Single replacements in a minibinder against a bacterial RNase III domain

A tyrosine on one of the target's helices stood out at this site, met by hydrophobic side chains from both the first and fourth helices of a 94-residue minibinder. The target was a bacterial RNase III domain-containing protein. All structures and binding effects described here were predicted by computation, not measured.

Target sequence: MAEQELAWTGDAVLGLFARQHVLARLGRIDTPAFLELTSNGFLSCMGRPTRIEAEIGLVYNREGLAAAFSYIEARLLPTWRTQQSRRARQRSAR

Starting binder: SDDFRAALRVYFKMADTRSVSPELSRQIDELVRRVRSSDASEAMRQFVDVALEIRAAIEALAAEGERSSPELERLLARGNALILQLVEEELEAQ

The two are predicted to dock like this:
Amino acid sequence: MAEQELAWTGDAVLGLFARQHVLARLGRIDTPAFLELTSNGFLSCMGRPTRIEAEIGLVYNREGLAAAFSYIEARLLPTWRTQQSRRARQRSAR
Amino acid sequence: SDDFRAALRVYFKMADTRSVSPELSRQIDELVRRVRSSDASEAMRQFVDVALEIRAAIEALAAEGERSSPELERLLARGNALILQLVEEELEAQ
């Protein structure tokens, strides 16, 4: 299956993950947080965005949604948390 | 491949639950047997070795009433890196 077709599926899976993650963390809909977590700017920290989405799509196609979510957590969340920590420190630093 | 799917399943079950059921233990043994009797990639061979170490660490911690240790976290990090390699290998085979 071509990388772009896998990324098509992976984009939807990432979107679902991000929406659920935002709701769990914030207790409400928050479009800016959702857009940040799914943004090409953020994804490019780990590799080409289309390639990252293709990784997610592949895991989803082969082992299903739960595995894909676990993959996203392992692949993306450490970098995202690091960036959120940097932003928090910069906001509180004078 | 069947081995790729099994690797995803056994790794994320162990990583997410920090426990090994009898069924999961059997799935790990089956994967190890298949990989060691085949022409599997170096990453897959290293993965099954690490999966055995992760299972052993989880079982030792459970015997002590514990769920985590620095050793288990190190082994899970190695397992995660190998899962990333297996995903890349599977994408290249597409």

That tyrosine, Tyr71, shared the target's helical face with Leu58 and Val59, amid charged residues including Arg51, Glu55, Arg62 and Glu63. Each mutant carried one binder replacement, made in the best design so far and compared with it.

1. Gln94Arg, at the binder's C-terminus, was predicted to destabilize the complex. Glutamine had hydrogen-bonded to the backbone of target Met1, whereas arginine found no lasting partner. The neutral amide seemed to suit this spot better than a long, charged side chain.

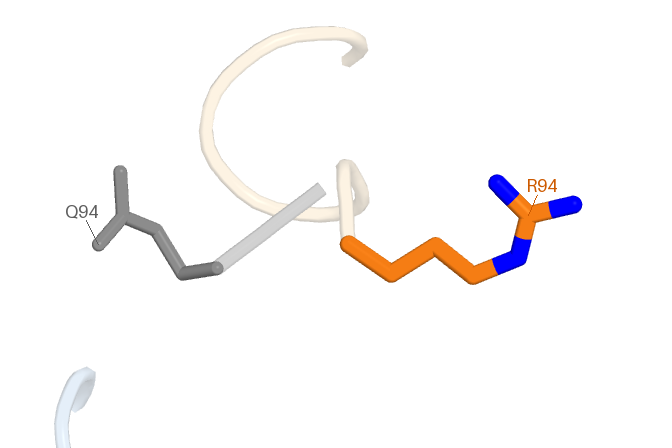
Gln94Arg, with the old binder overlaid on the new pose and no target residue near enough to draw; close-ups show the old side chain in gray, the new one in orange and target residues in blue. These views use one predicted model apiece and draw its polar contacts as dashes; the description keeps to bonds found in a majority of the models.

2. Leu91Val, in helix 4, gave a large predicted loss. Valine still reached the leucine's partners, target Arg51, Ala54, Glu55 and Leu58, but contacts shifted elsewhere. Binder Glu88 traded Arg51 for Arg75, Ile83 and Gln94 lost their contacts, and Phe12 and Val87 gained some. The shorter, branched side chain may have seated the helix differently.

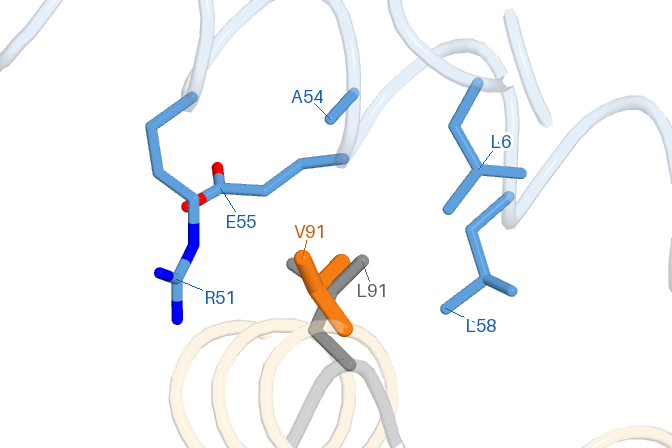
Leu91Val with target Leu6, Arg51, Ala54, Glu55 and Leu58.

3. With Phe4Met, in helix 1, the mutant ranked far lower. The phenyl ring had rested against target Leu58 and Arg62. The mutant could not be placed reliably, so its contacts were unknown, but flexible methionine may have been a poor substitute for a flat, rigid ring.

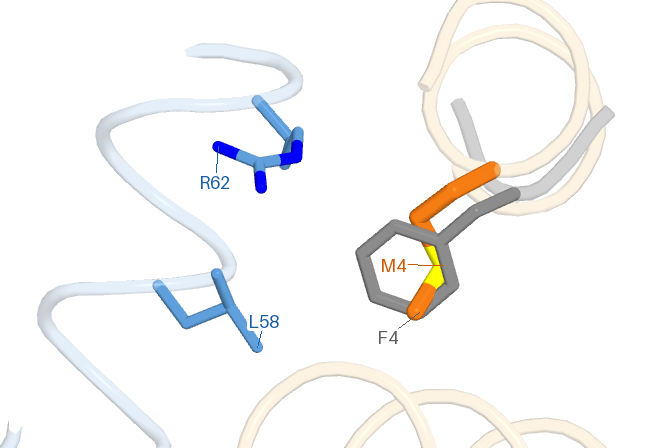
Phe4Met with target Leu58 and Arg62.

4. Arg9Lys, also in helix 1, was expected to reduce affinity sharply. Lysine still touched target Glu63 but lacked arginine's salt bridge to it. Positive charge alone was apparently insufficient, perhaps because arginine reaches farther and can engage a carboxylate with two nitrogens.

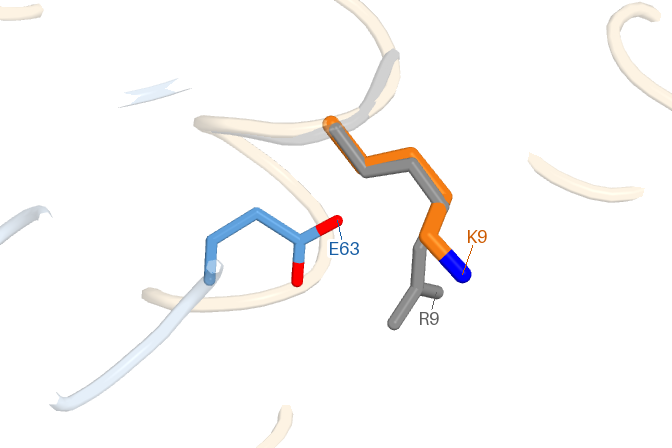
Arg9Lys with target Glu63.

5. Glu90Tyr, in helix 4, made the modelled interaction much weaker. Tyrosine lay against target Leu58 and Arg62 as glutamate had, but the salt bridge to Arg62 became a hydrogen bond. Neighbors rearranged too, with binder Phe4 leaving Arg62, Leu8 moving from Val59 to Arg62, and Ile83 leaving Tyr71. Both the lost charge and the added bulk could have contributed.

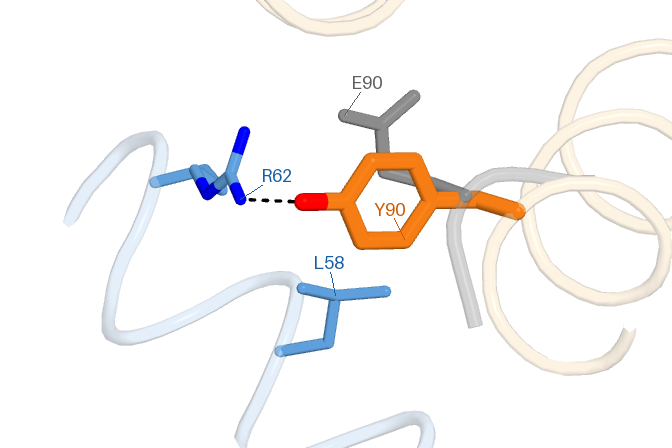
Glu90Tyr with target Leu58 and Arg62.

6. Arg9Asn was predicted to destabilize the complex severely. Short, neutral asparagine stayed in contact with target Glu63 but could not form a salt bridge. As with lysine, the missing ion pair was the likely cause.

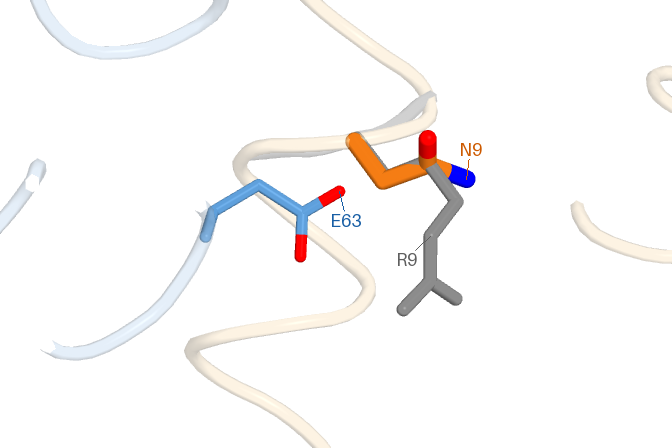
Arg9Asn with target Glu63.

7. Leu84Gly, in helix 4, ranked lower. Leucine had lain against target Tyr71 and Arg75, while glycine only grazed Tyr71. Removing the side chain presumably left that surface uncovered, and glycine also tends to loosen helices.

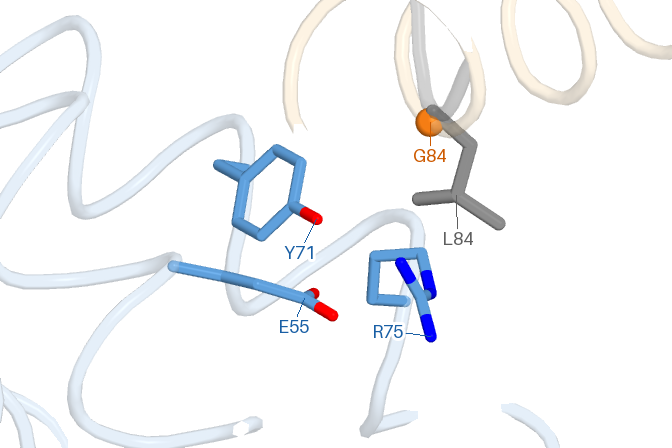
Leu84Gly with target Glu55, Tyr71 and Arg75.

8. Ile83Val, one position earlier, brought a predicted loss. Isoleucine had reached target Tyr71, but valine, a carbon shorter, made no consistent contact. The extra length appeared necessary to meet the ring.

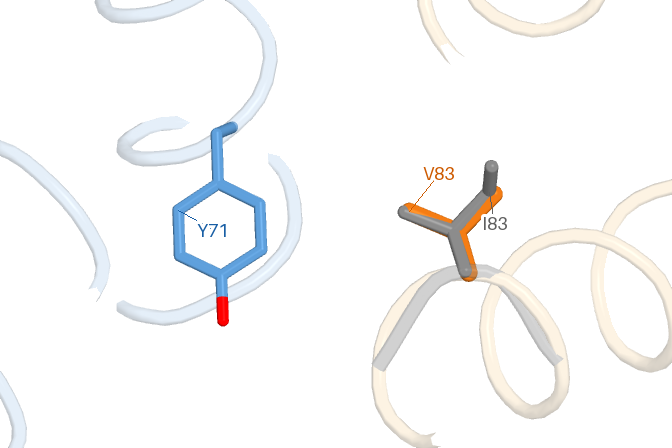
Ile83Val with target Tyr71.

9. Ala15Arg, in helix 1, was expected to enhance affinity. Alanine had not engaged the target, whereas arginine formed a salt bridge with target Glu73, and binder Phe12 picked up a contact with Ala67. A long, positive side chain probably extended the interface to an unused acidic residue. This mutant became the best design so far, and Arg15 was carried forward.

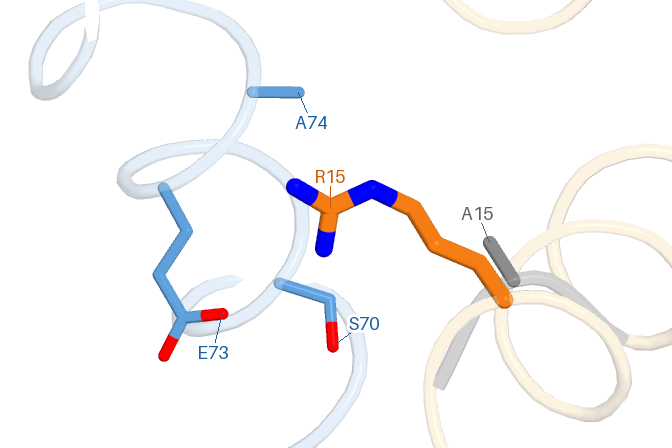
Ala15Arg with target Ser70, Glu73 and Ala74.

10. Val87Trp, in helix 4, ranked far below the Arg15 design. Valine had nestled against target Glu55 and Tyr71. No trustworthy arrangement emerged for the mutant, which suggested, without showing it, that the indole was too large for the space.

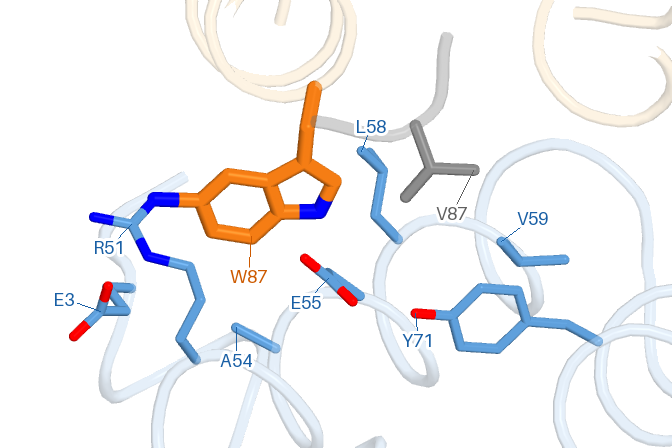
Val87Trp with target Glu3, Arg51, Ala54, Glu55, Leu58, Val59 and Tyr71.

11. For Arg9Tyr, the modelled interaction got weaker. Tyrosine merely brushed target Glu63, and the salt bridge was gone. Lysine, asparagine and tyrosine had now all lost this ion pair, pointing to a specific preference for arginine.

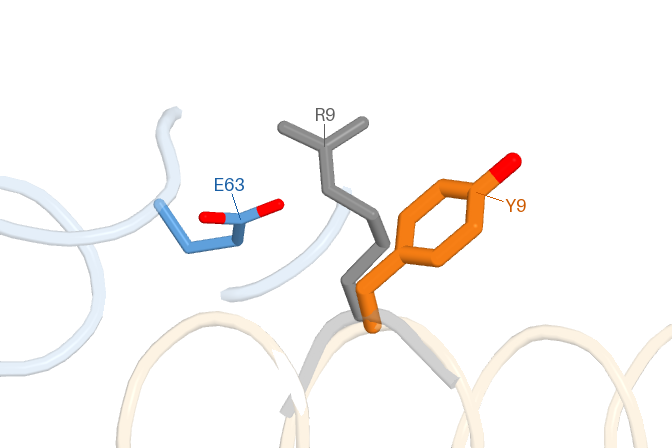
Arg9Tyr with target Glu63.

12. Glu88Asp, in helix 4, left predicted affinity about the same. Aspartate kept the salt bridge to target Arg51 and no longer sat close to the like-charged Glu55. Any relief from repulsion brought no net benefit, and Glu88 was retained.

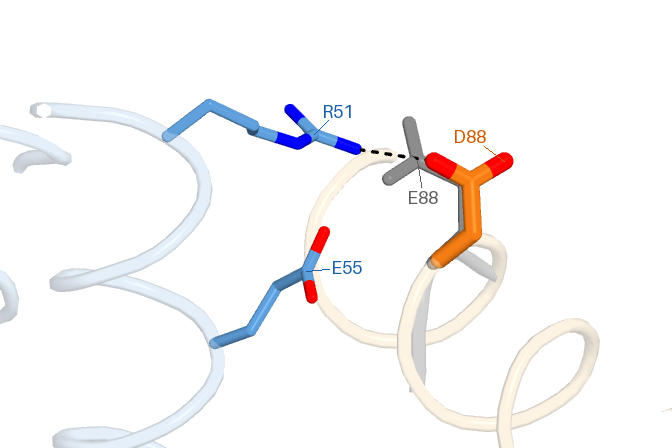
Glu88Asp with target Arg51 and Glu55.

13. Asp16Asn, in helix 1, was expected to reduce affinity. Aspartate had hydrogen-bonded to target Ser70, despite lying near the negative Glu73. Asparagine hardly met Ser70, and both the Arg15 bridge to Glu73 and the contact of binder Leu84 with Tyr71 disappeared. The carboxylate may have been the better hydrogen-bond acceptor and helped to orient neighboring Arg15.

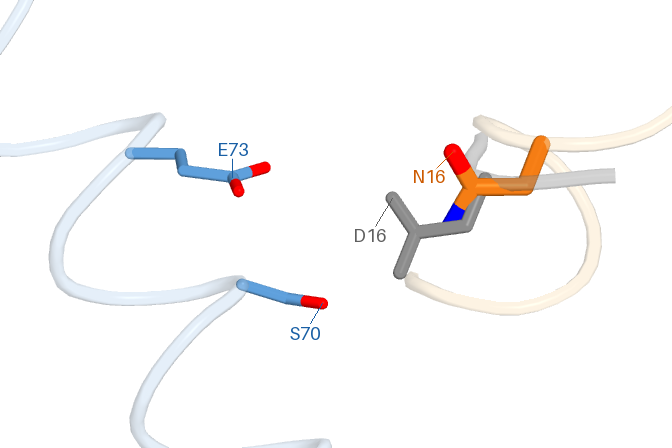
Asp16Asn with target Ser70 and Glu73.

14. Phe4Tyr produced a steep predicted loss. Tyrosine kept the contact with target Arg62 but not with Leu58, and binder Ile83 came away from Tyr71. The hydroxyl may have pulled the ring off the nonpolar leucine. Together with the methionine result, this suggested a need for a ring that was both rigid and nonpolar.

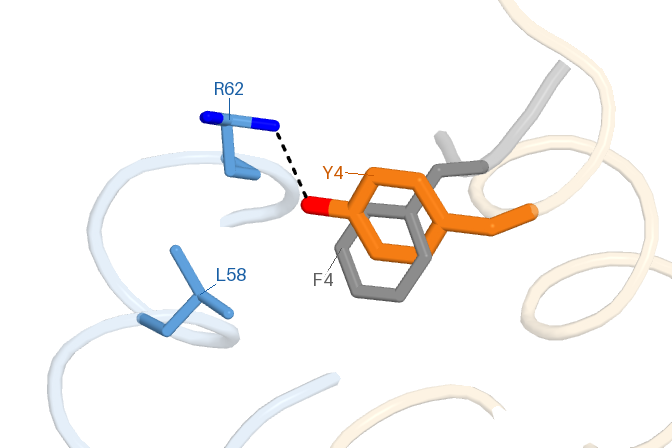
Phe4Tyr with target Leu58 and Arg62.

15. Phe12Ile, in helix 1, was predicted to destabilize the complex greatly. Phenylalanine had spanned target Ala67, Ser70 and Tyr71. Isoleucine kept Ala67 and Ser70 but fell short of Tyr71, so the lost contact between aromatic residues probably mattered.

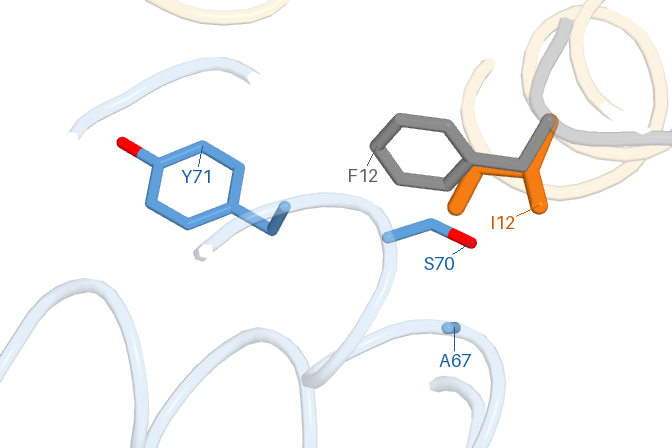
Phe12Ile with target Ala67, Ser70 and Tyr71.

16. Leu84Phe gave a predicted gain. Phenylalanine kept leucine's contacts with target Tyr71 and Arg75 and added Ala74, which binder Arg15 now touched as well. From glycine through leucine to phenylalanine, greater nonpolar coverage of this patch seemed to help. The mutant, carrying Arg15 and Phe84, became the best design so far.

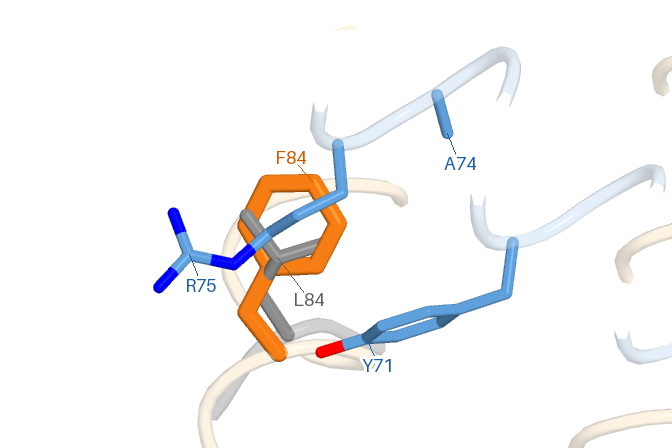
Leu84Phe with target Tyr71, Ala74 and Arg75.

17. Phe12Tyr ranked lower than the Phe84 design. Tyrosine touched the same target residues, Ala67, Ser70 and Tyr71, and only the contact of binder Arg15 with Ala74 vanished. The contacts did not clearly explain the result, though the hydroxyl gained no hydrogen bond to the target to offset any burial.

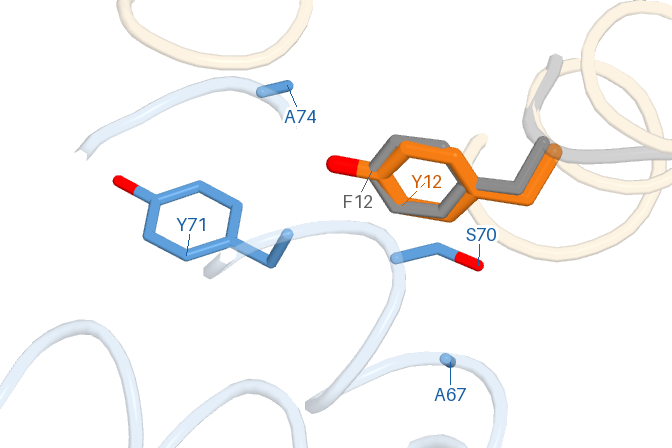
Phe12Tyr with target Ala67, Ser70, Tyr71 and Ala74.

18. Leu8Lys, in helix 1, was expected to cut affinity substantially. Leucine had sat against target Val59 and Glu63, and the mutant's placement was too uncertain to assign contacts. Although Glu63 offered an opposite charge, putting a charged group beside nonpolar Val59 was plausibly the greater cost.

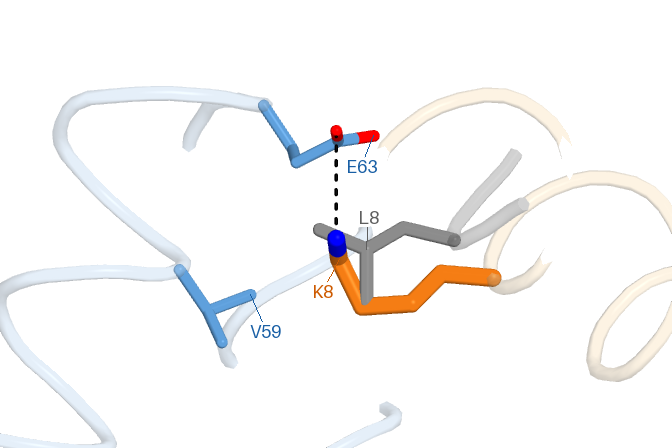
Leu8Lys with target Val59 and Glu63.

The best design overall combined Ala15Arg and Leu84Phe. It ranked far higher than the starting binder, and its interface was modelled with confidence.

Final binder: SDDFRAALRVYFKMRDTRSVSPELSRQIDELVRRVRSSDASEAMRQFVDVALEIRAAIEALAAEGERSSPELERLLARGNALIFQLVEEELEAQ

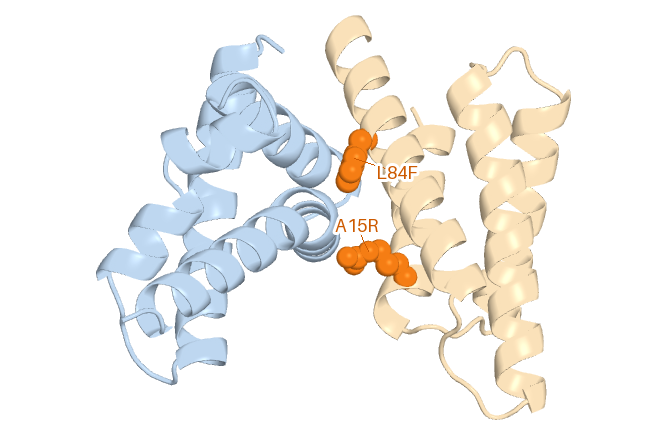
The whole final complex, with the target in pale blue, the binder in pale orange and the side chains that differ from the start as orange spheres.

In the final model, binder Arg15 lay against target Ala74 without its earlier salt bridge to Glu73, so that ion pair was not a dependable feature. Binder Glu92 had joined Glu88 in pairing with target Arg51.

The predictions favored a closely fitted nonpolar core on binder helices 1 and 4. Target Tyr71 was best surrounded by phenylalanine at binder positions 12 and 84, isoleucine at 83 and compact valine at 87. Target Leu58 and Val59 were best covered by Phe4, Leu8 and Leu91. Around this core, the models preferred Arg9 against target Glu63, Glu90 against Arg62, Asp16 at Ser70, Arg15 near Glu73 and Ala74, and Gln94 at the Met1 backbone. Either acidic residue served at binder position 88. Binder Arg5 also paired with Glu63 but was never varied.

The predictions disfavored shortening the nonpolar side chains at binder positions 83, 84 and 91, removing the ring or adding a hydroxyl at 4 and 12, and putting tryptophan at 87 or lysine at 8. They also disfavored giving up the salt bridges at 9 and 90, even to a replacement as conservative as lysine for arginine.